Client: The target is a PadR N-terminal domain-containing transcription regulator from Bacillales.

Target sequence: MTRLMVLGMLRTKPMSGYELQQLLQVSEVDKWAGILPGSIYHALKKMDKEGLIKVANVESTGHRTKAIYEITEEGEREYEKLLIESFREPSVKLPVLLYTGLSMLNMPHNQADPKKIIKAIEDQIEELQAALADIRAGQEIKAQYIEVNELTNLTFQNMIDQYQLQIDFLERIKNTLIIRE

Starting minibinder: GDAEFTKAILQLPGSEKAVKVFARIRKDFPGLTEREINAALFEAILSVEPGASKEEIYRKFAEIIRAQ

Folding the sequences together gives this model.
């Protein structure tokens, strides 16, 4: 994930690690892509050692110096490889913790308090509904102010559908538990 | 270039702050083309501190344009 993202940005323009972090922060890719703080600098060091990027320039600002990285020919080939693999590799994330919890309710001698479980489900639904509302608001802001391309619209719709699918599933679980008493 | 990169950034999920700044700039600087706005906005985003507000990004954009 981090390698593909960094190589993709450096294909556009040589940049420092700080500049890469700024661009990722302003797009919140660190949040939706799960990129930890500091992983950018680690990835830059590793890819430099691997010959995928190189220091093109060193800039000084006051008493600070910073390396300006650029992508290499080998980096371009690695980018294309990683890009293709991102579409080849299955990436579905299933709610396995939830499935495990459901499976435990079917085990012999289950002592679970259904009222506590229903409350926990309701708490999750509320959190998911808030997250879904944020996604919809973000989509609306973009549509209002820029021309949104087809692939971006597909991405937003898939995000919305996944949150709604989880909410619908949780509602069905809750209704099943209520009926059982 | 810079303008193309900004255009791509504005497409990414989670870039709503940048989109709102772009919209305000478009309203306040009607004589600039979209390409001109996006190129200077790119520089502004790279020039501000981490976590900068929409207002800070907008002010940096205006500073860059005045310097041209």

Consultant: All structures and binding effects here are predicted by computation, not measured in a laboratory.

Client: The first mutant combines P13→L, G14→Y and L46→Y. The binder's loop residue P13 rests on target W32, G14 grazes target V26, S27 and E28, and L46 in helix 3 meets target E19 and L23. What happens?

Consultant: Affinity is expected to fall sharply. No reliable binding arrangement emerges. The larger side chains may crowd the interface, but their effects cannot be separated.

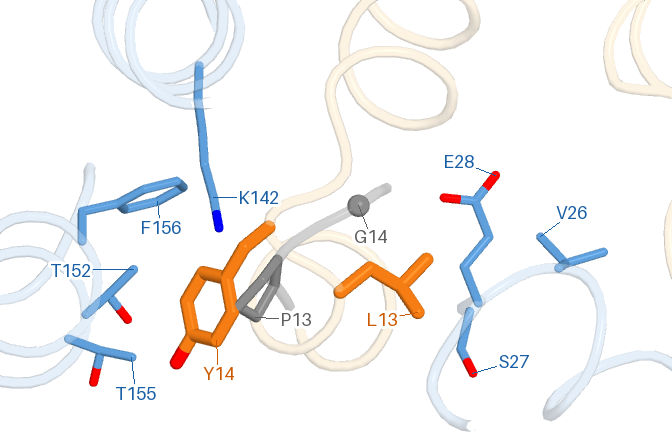
P13→L and G14→Y near target V26, S27, E28 and K142, with old side chains gray, new ones orange and target residues blue. These views use one predicted model apiece and draw its polar contacts as dashes; the text counts only contacts that most of the models share.

Client: What about E49→D? This binder loop residue only skims target Y18 and Q22.

Consultant: Predicted affinity is essentially unchanged, so the start remains the best design so far. The D49 backbone hydrogen-bonds to target Q22, while gains and losses elsewhere may cancel out.

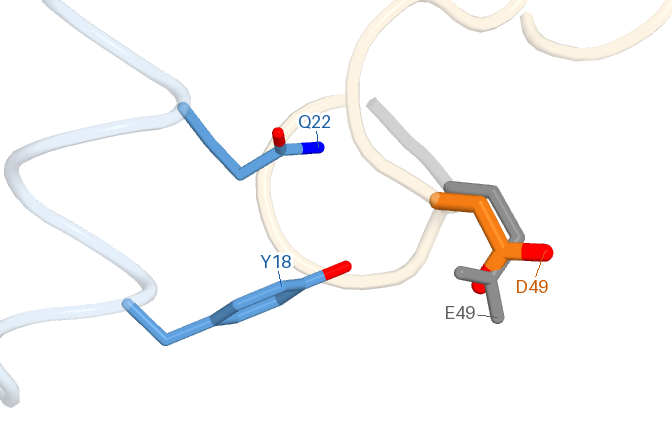
E49→D beside target Y18 and Q22.

Client: In binder helix 1, Q11 hydrogen-bonds to the target's E147 and N149 backbones and its N149 and T152 side chains. How does Q11→V fare?

Consultant: It is expected to reduce affinity. The binder's placement becomes uncertain, plausibly because valine has no amide to supply those bonds.

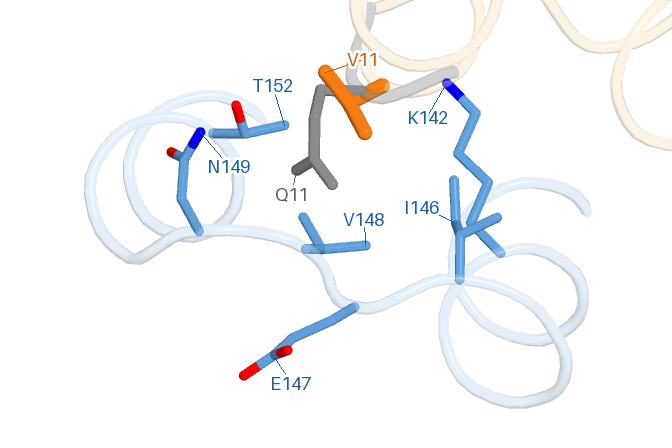
Q11→V near target E147, N149 and T152.

Client: And G14→L alone, where the binder's loop brushes target V26, S27 and E28?

Consultant: Lower affinity is expected, with no dependable picture of the contacts. Glycine needs little room and allows unusual backbone angles, and this loop may rely on either property.

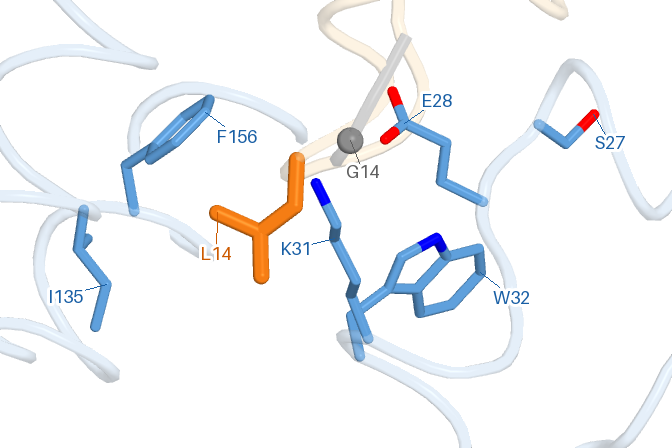
G14→L near target S27, E28 and W32.

Client: Next come D2→N and L12→N. Binder D2, in helix 1, forms a salt bridge with target K13. Loop residue L12 lies against target S27, and its backbone bonds to target K142.

Consultant: The pair is expected to reduce affinity greatly, and the modelled complex is unreliable. Losing a charge, making a hydrophobic position polar, or both could be responsible.

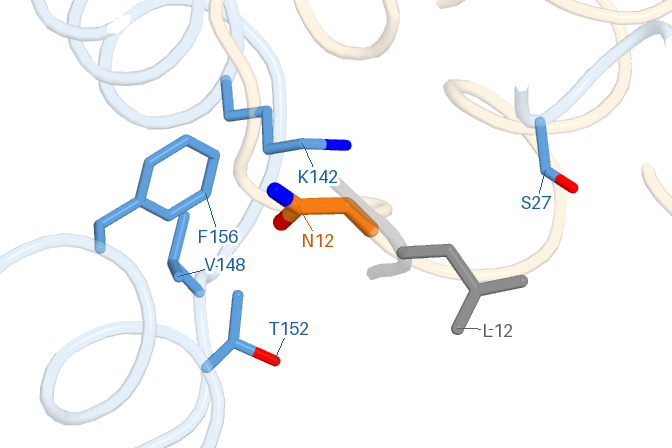
L12→N, laid onto the earlier design's pose, near target S27, K142 and F156.

Client: Binder F42, in helix 3, sits against target K13 and L23. What does F42→E do?

Consultant: It is expected to reduce affinity. No clear binding mode appears. Although glutamate could pair with lysine, the carbon chain of K13 and nearby L23 probably prefer a nonpolar partner.

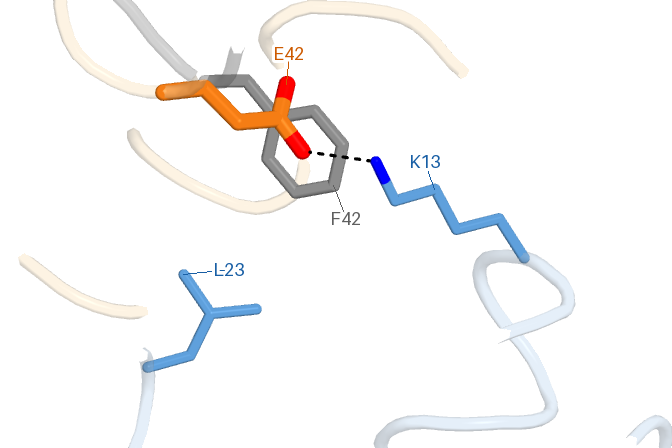
F42→E beside target K13 and L23.

Client: Suppose that position takes F42→W, together with V19→K? V19, in binder helix 2, nestles among target K142, Y145 and I146.

Consultant: A large loss of affinity is predicted, and the contacts are unresolved. Lysine would bring positive charge near target K142, and tryptophan may be too bulky, but neither substitution is isolated.

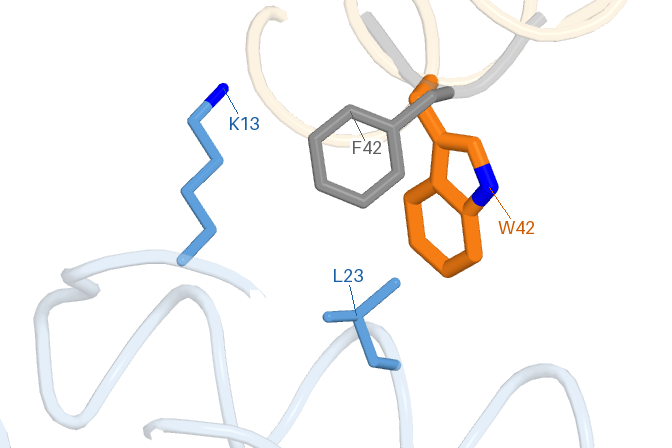
F42→W, laid onto the earlier design's pose, beside target K13 and L23.

Client: How about Q11→A with K20→G? Binder Q11 bonds to target E147, N149 and T152, while K20 in helix 2 leans on target I141.

Consultant: This mutant is expected to reduce affinity, and it has no well-defined placement. Alanine cannot make the amide's bonds, and glycine may loosen the helix, so either could contribute.

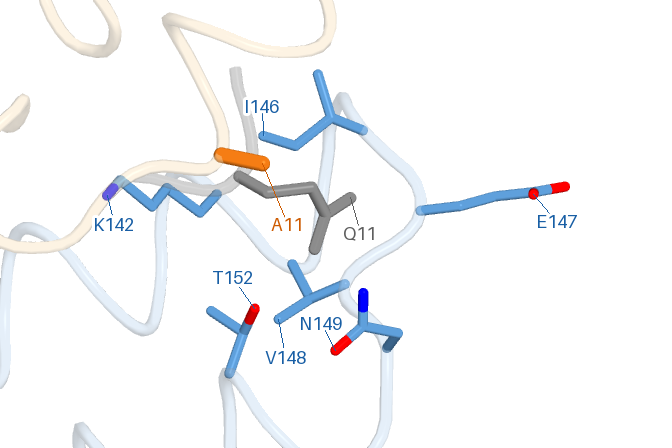
Q11→A near target E147, N149 and T152.

Client: And Q11→N, within that same hydrogen-bond network?

Consultant: It is expected to enhance affinity greatly, making this the best design so far. N11 keeps glutamine's partners and adds a backbone hydrogen bond to target T152. The backbone of binder G14 and S15 gains bonds to target K142, S27 and E28, though some earlier loop contacts go. The shorter amide probably preserves the network while letting the loop settle better.

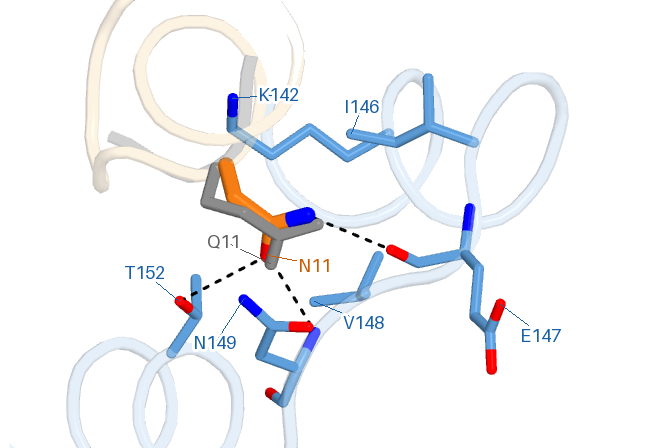
Q11→N near target E147, N149 and T152.

Client: With N11 carried forward, what of P13→Y and S15→L? In the binder's loop, P13 touches target W32 and T155, and the S15 backbone bonds to target S27 and E28.

Consultant: Expected affinity drops steeply. No trustworthy complex is predicted. Bulkier side chains, or the loss of proline's rigidity, may distort the loop.

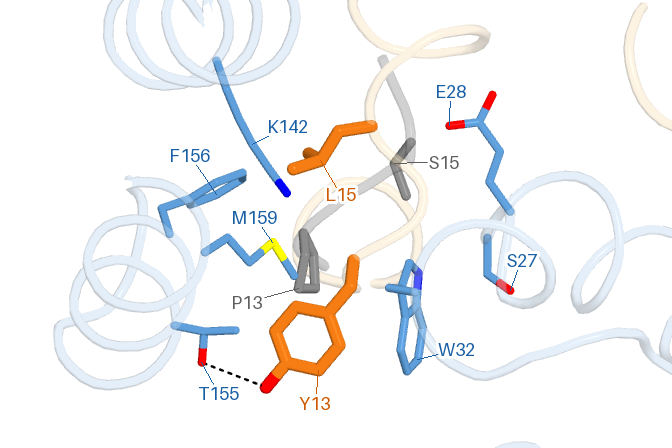
P13→Y and S15→L near target S27, E28, W32 and T155.

Client: Then I45→T with G51→D? Binder I45, in helix 3, contacts target V26 and bonds through its backbone to target Q22. The backbone of loop residue G51 bonds to target Q25.

Consultant: Together they are expected to reduce affinity substantially. T45 keeps both contacts, but D51 only grazes Q25, and binder N11 loses a hydrogen bond to target T152. Those losses may matter, though they hardly explain so large an effect.

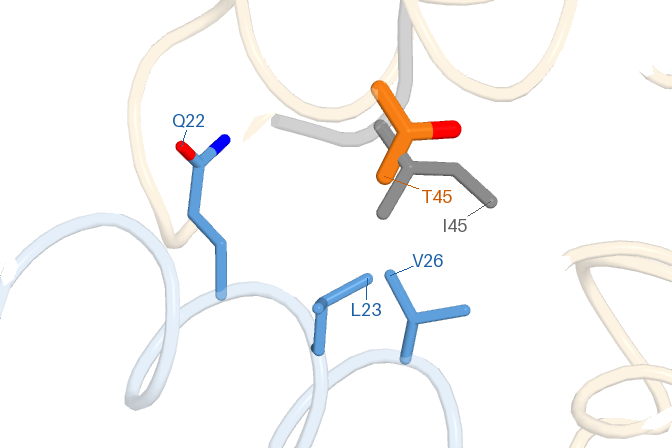
I45→T beside target Q22, L23 and V26.

Client: What if D2→N is paired with F42→L? Binder D2 has the salt bridge to target K13, and F42 covers target K13 and L23.

Consultant: Enhanced affinity is expected, and both substitutions join the best design so far. N2 hydrogen-bonds to K13, and L42 still touches K13 but leaves L23. Binder I9 now reaches target L23, and binder L46 reaches target K13 and M15, although backbone bonds to target Y18 and Q22 disappear. The smaller leucine may let its neighbors pack closer, but the credit cannot be divided. The result also points to L12→N as the likelier problem in the earlier pair.

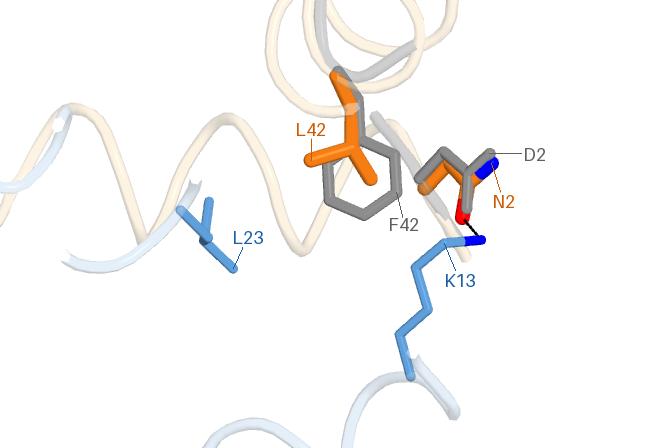
F42→L and D2→N beside target K13 and L23.

Client: Binder F5, in helix 1, spans target M9, T12, K13, M15 and L23. How does F5→V compare?

Consultant: That substitution is expected to reduce affinity. V5 reaches only T12, and binder N2 loses its bond to target K13. Valine seems too small to cover this patch.

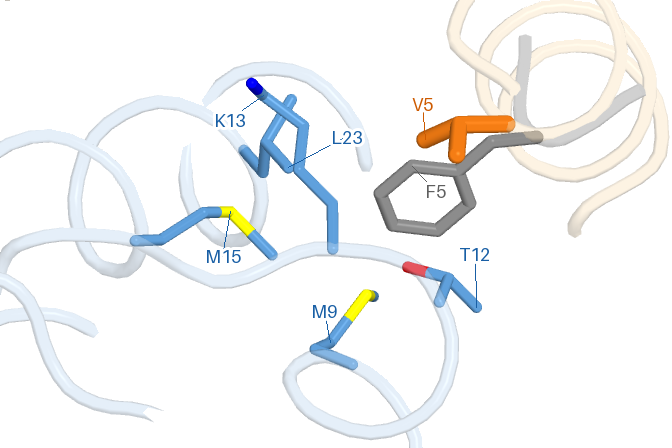
F5→V among target M9, T12, K13, M15 and L23.

Client: Consider F5→Y, I9→V and V19→A together. F5 covers that patch, its helix neighbor I9 touches target M9 and L23, and V19 meets target K142, Y145 and I146.

Consultant: Much weaker binding is predicted, without a credible bound structure. Trimming two hydrophobic side chains may leave gaps, and tyrosine's hydroxyl may be awkward to bury. The individual effects are unknown.

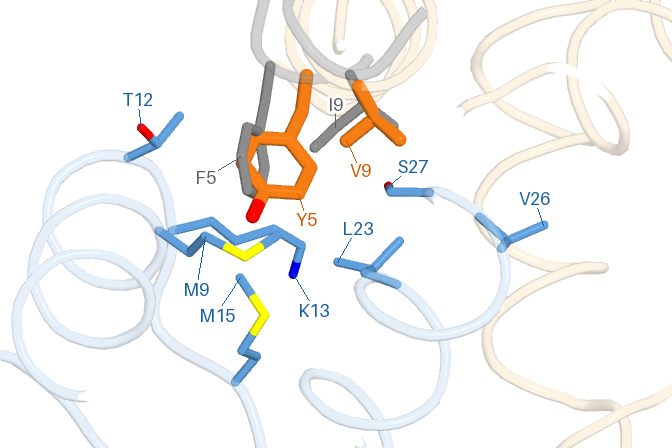
F5→Y and I9→V near target M9, T12, M15 and L23.

Client: And V19→F alone, against target K142, Y145 and I146?

Consultant: It is expected to reduce affinity severely. The new contacts cannot be read with confidence, but a space that suits valine probably cannot hold an aromatic ring.

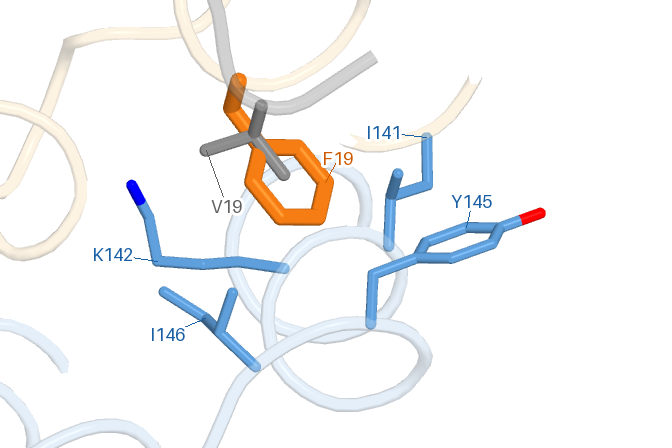
V19→F near target I141, K142, Y145 and I146.

Client: What about L12→M, V48→T and E49→D in the binder's loops? L12 now touches target W32 and retains its backbone bond to target K142. V48 skims target Y18 and Q22, and E49 hydrogen-bonds to Y18.

Consultant: The combination is expected to enhance affinity, and all three are kept. M12 retains leucine's contacts and also reaches target M9. T48 hydrogen-bonds to target Q22. D49 keeps the bond to target Y18, rests against that residue and adds a backbone bond to Q22. Methionine's flexible reach and the extra polar contacts may both help. E49→D alone makes little predicted difference in the starting design, so the gain probably depends on its companions or the changed background.

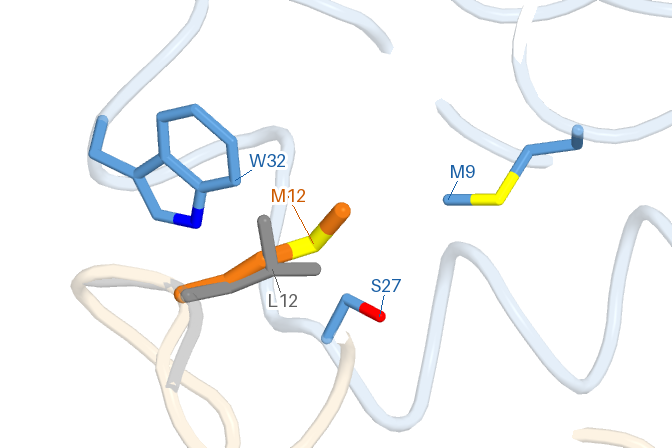
L12→M near target M9, S27 and W32.

Client: Which design is best overall?

Consultant: That last mutant, with a confidently modelled interface and far higher expected affinity than the start. It carries D2→N, Q11→N, L12→M, F42→L, V48→T and E49→D.

Final sequence: GNAEFTKAILNMPGSEKAVKVFARIRKDFPGLTEREINAALLEAILSTDPGASKEEIYRKFAEIIRAQ

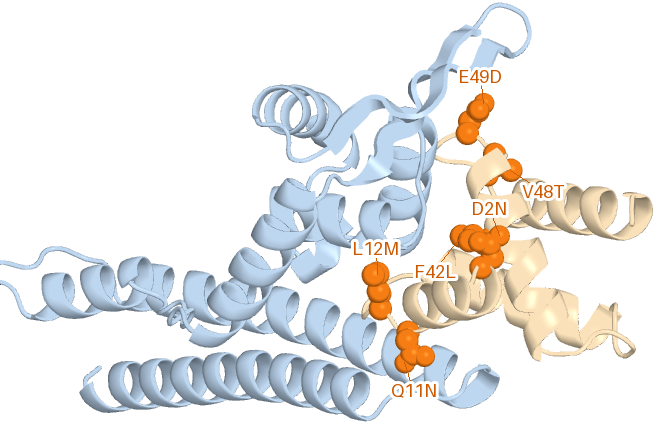
The whole final complex, with the target pale blue, the binder pale orange and side chains that differ from the start as orange spheres.

Client: So what does this target want from a binder?

Consultant: The predictions favor a short amide at binder position 11, bonding to target E147, N149 and T152. They also favor hydrophobic cover around target M9, K13, M15 and L23, supplied by a large ring at binder position 5 and by I9, M12, L42 and L46. Binder position 19 suits a compact valine against target K142, Y145 and I146.

The binder's P13, G14 and S15 loop fares best when its side chains stay small, with its backbone bonding to target S27, E28 and K142. Short polar residues at binder positions 48 and 49 suit target Y18 and Q22, though the support for them, as for N2, M12 and L42, comes from combined substitutions.

The predictions argue against a nonpolar residue at binder position 11, bulk at 14 or 19, a small side chain at 5, a negative charge at 42 and, less certainly, a polar residue at 12.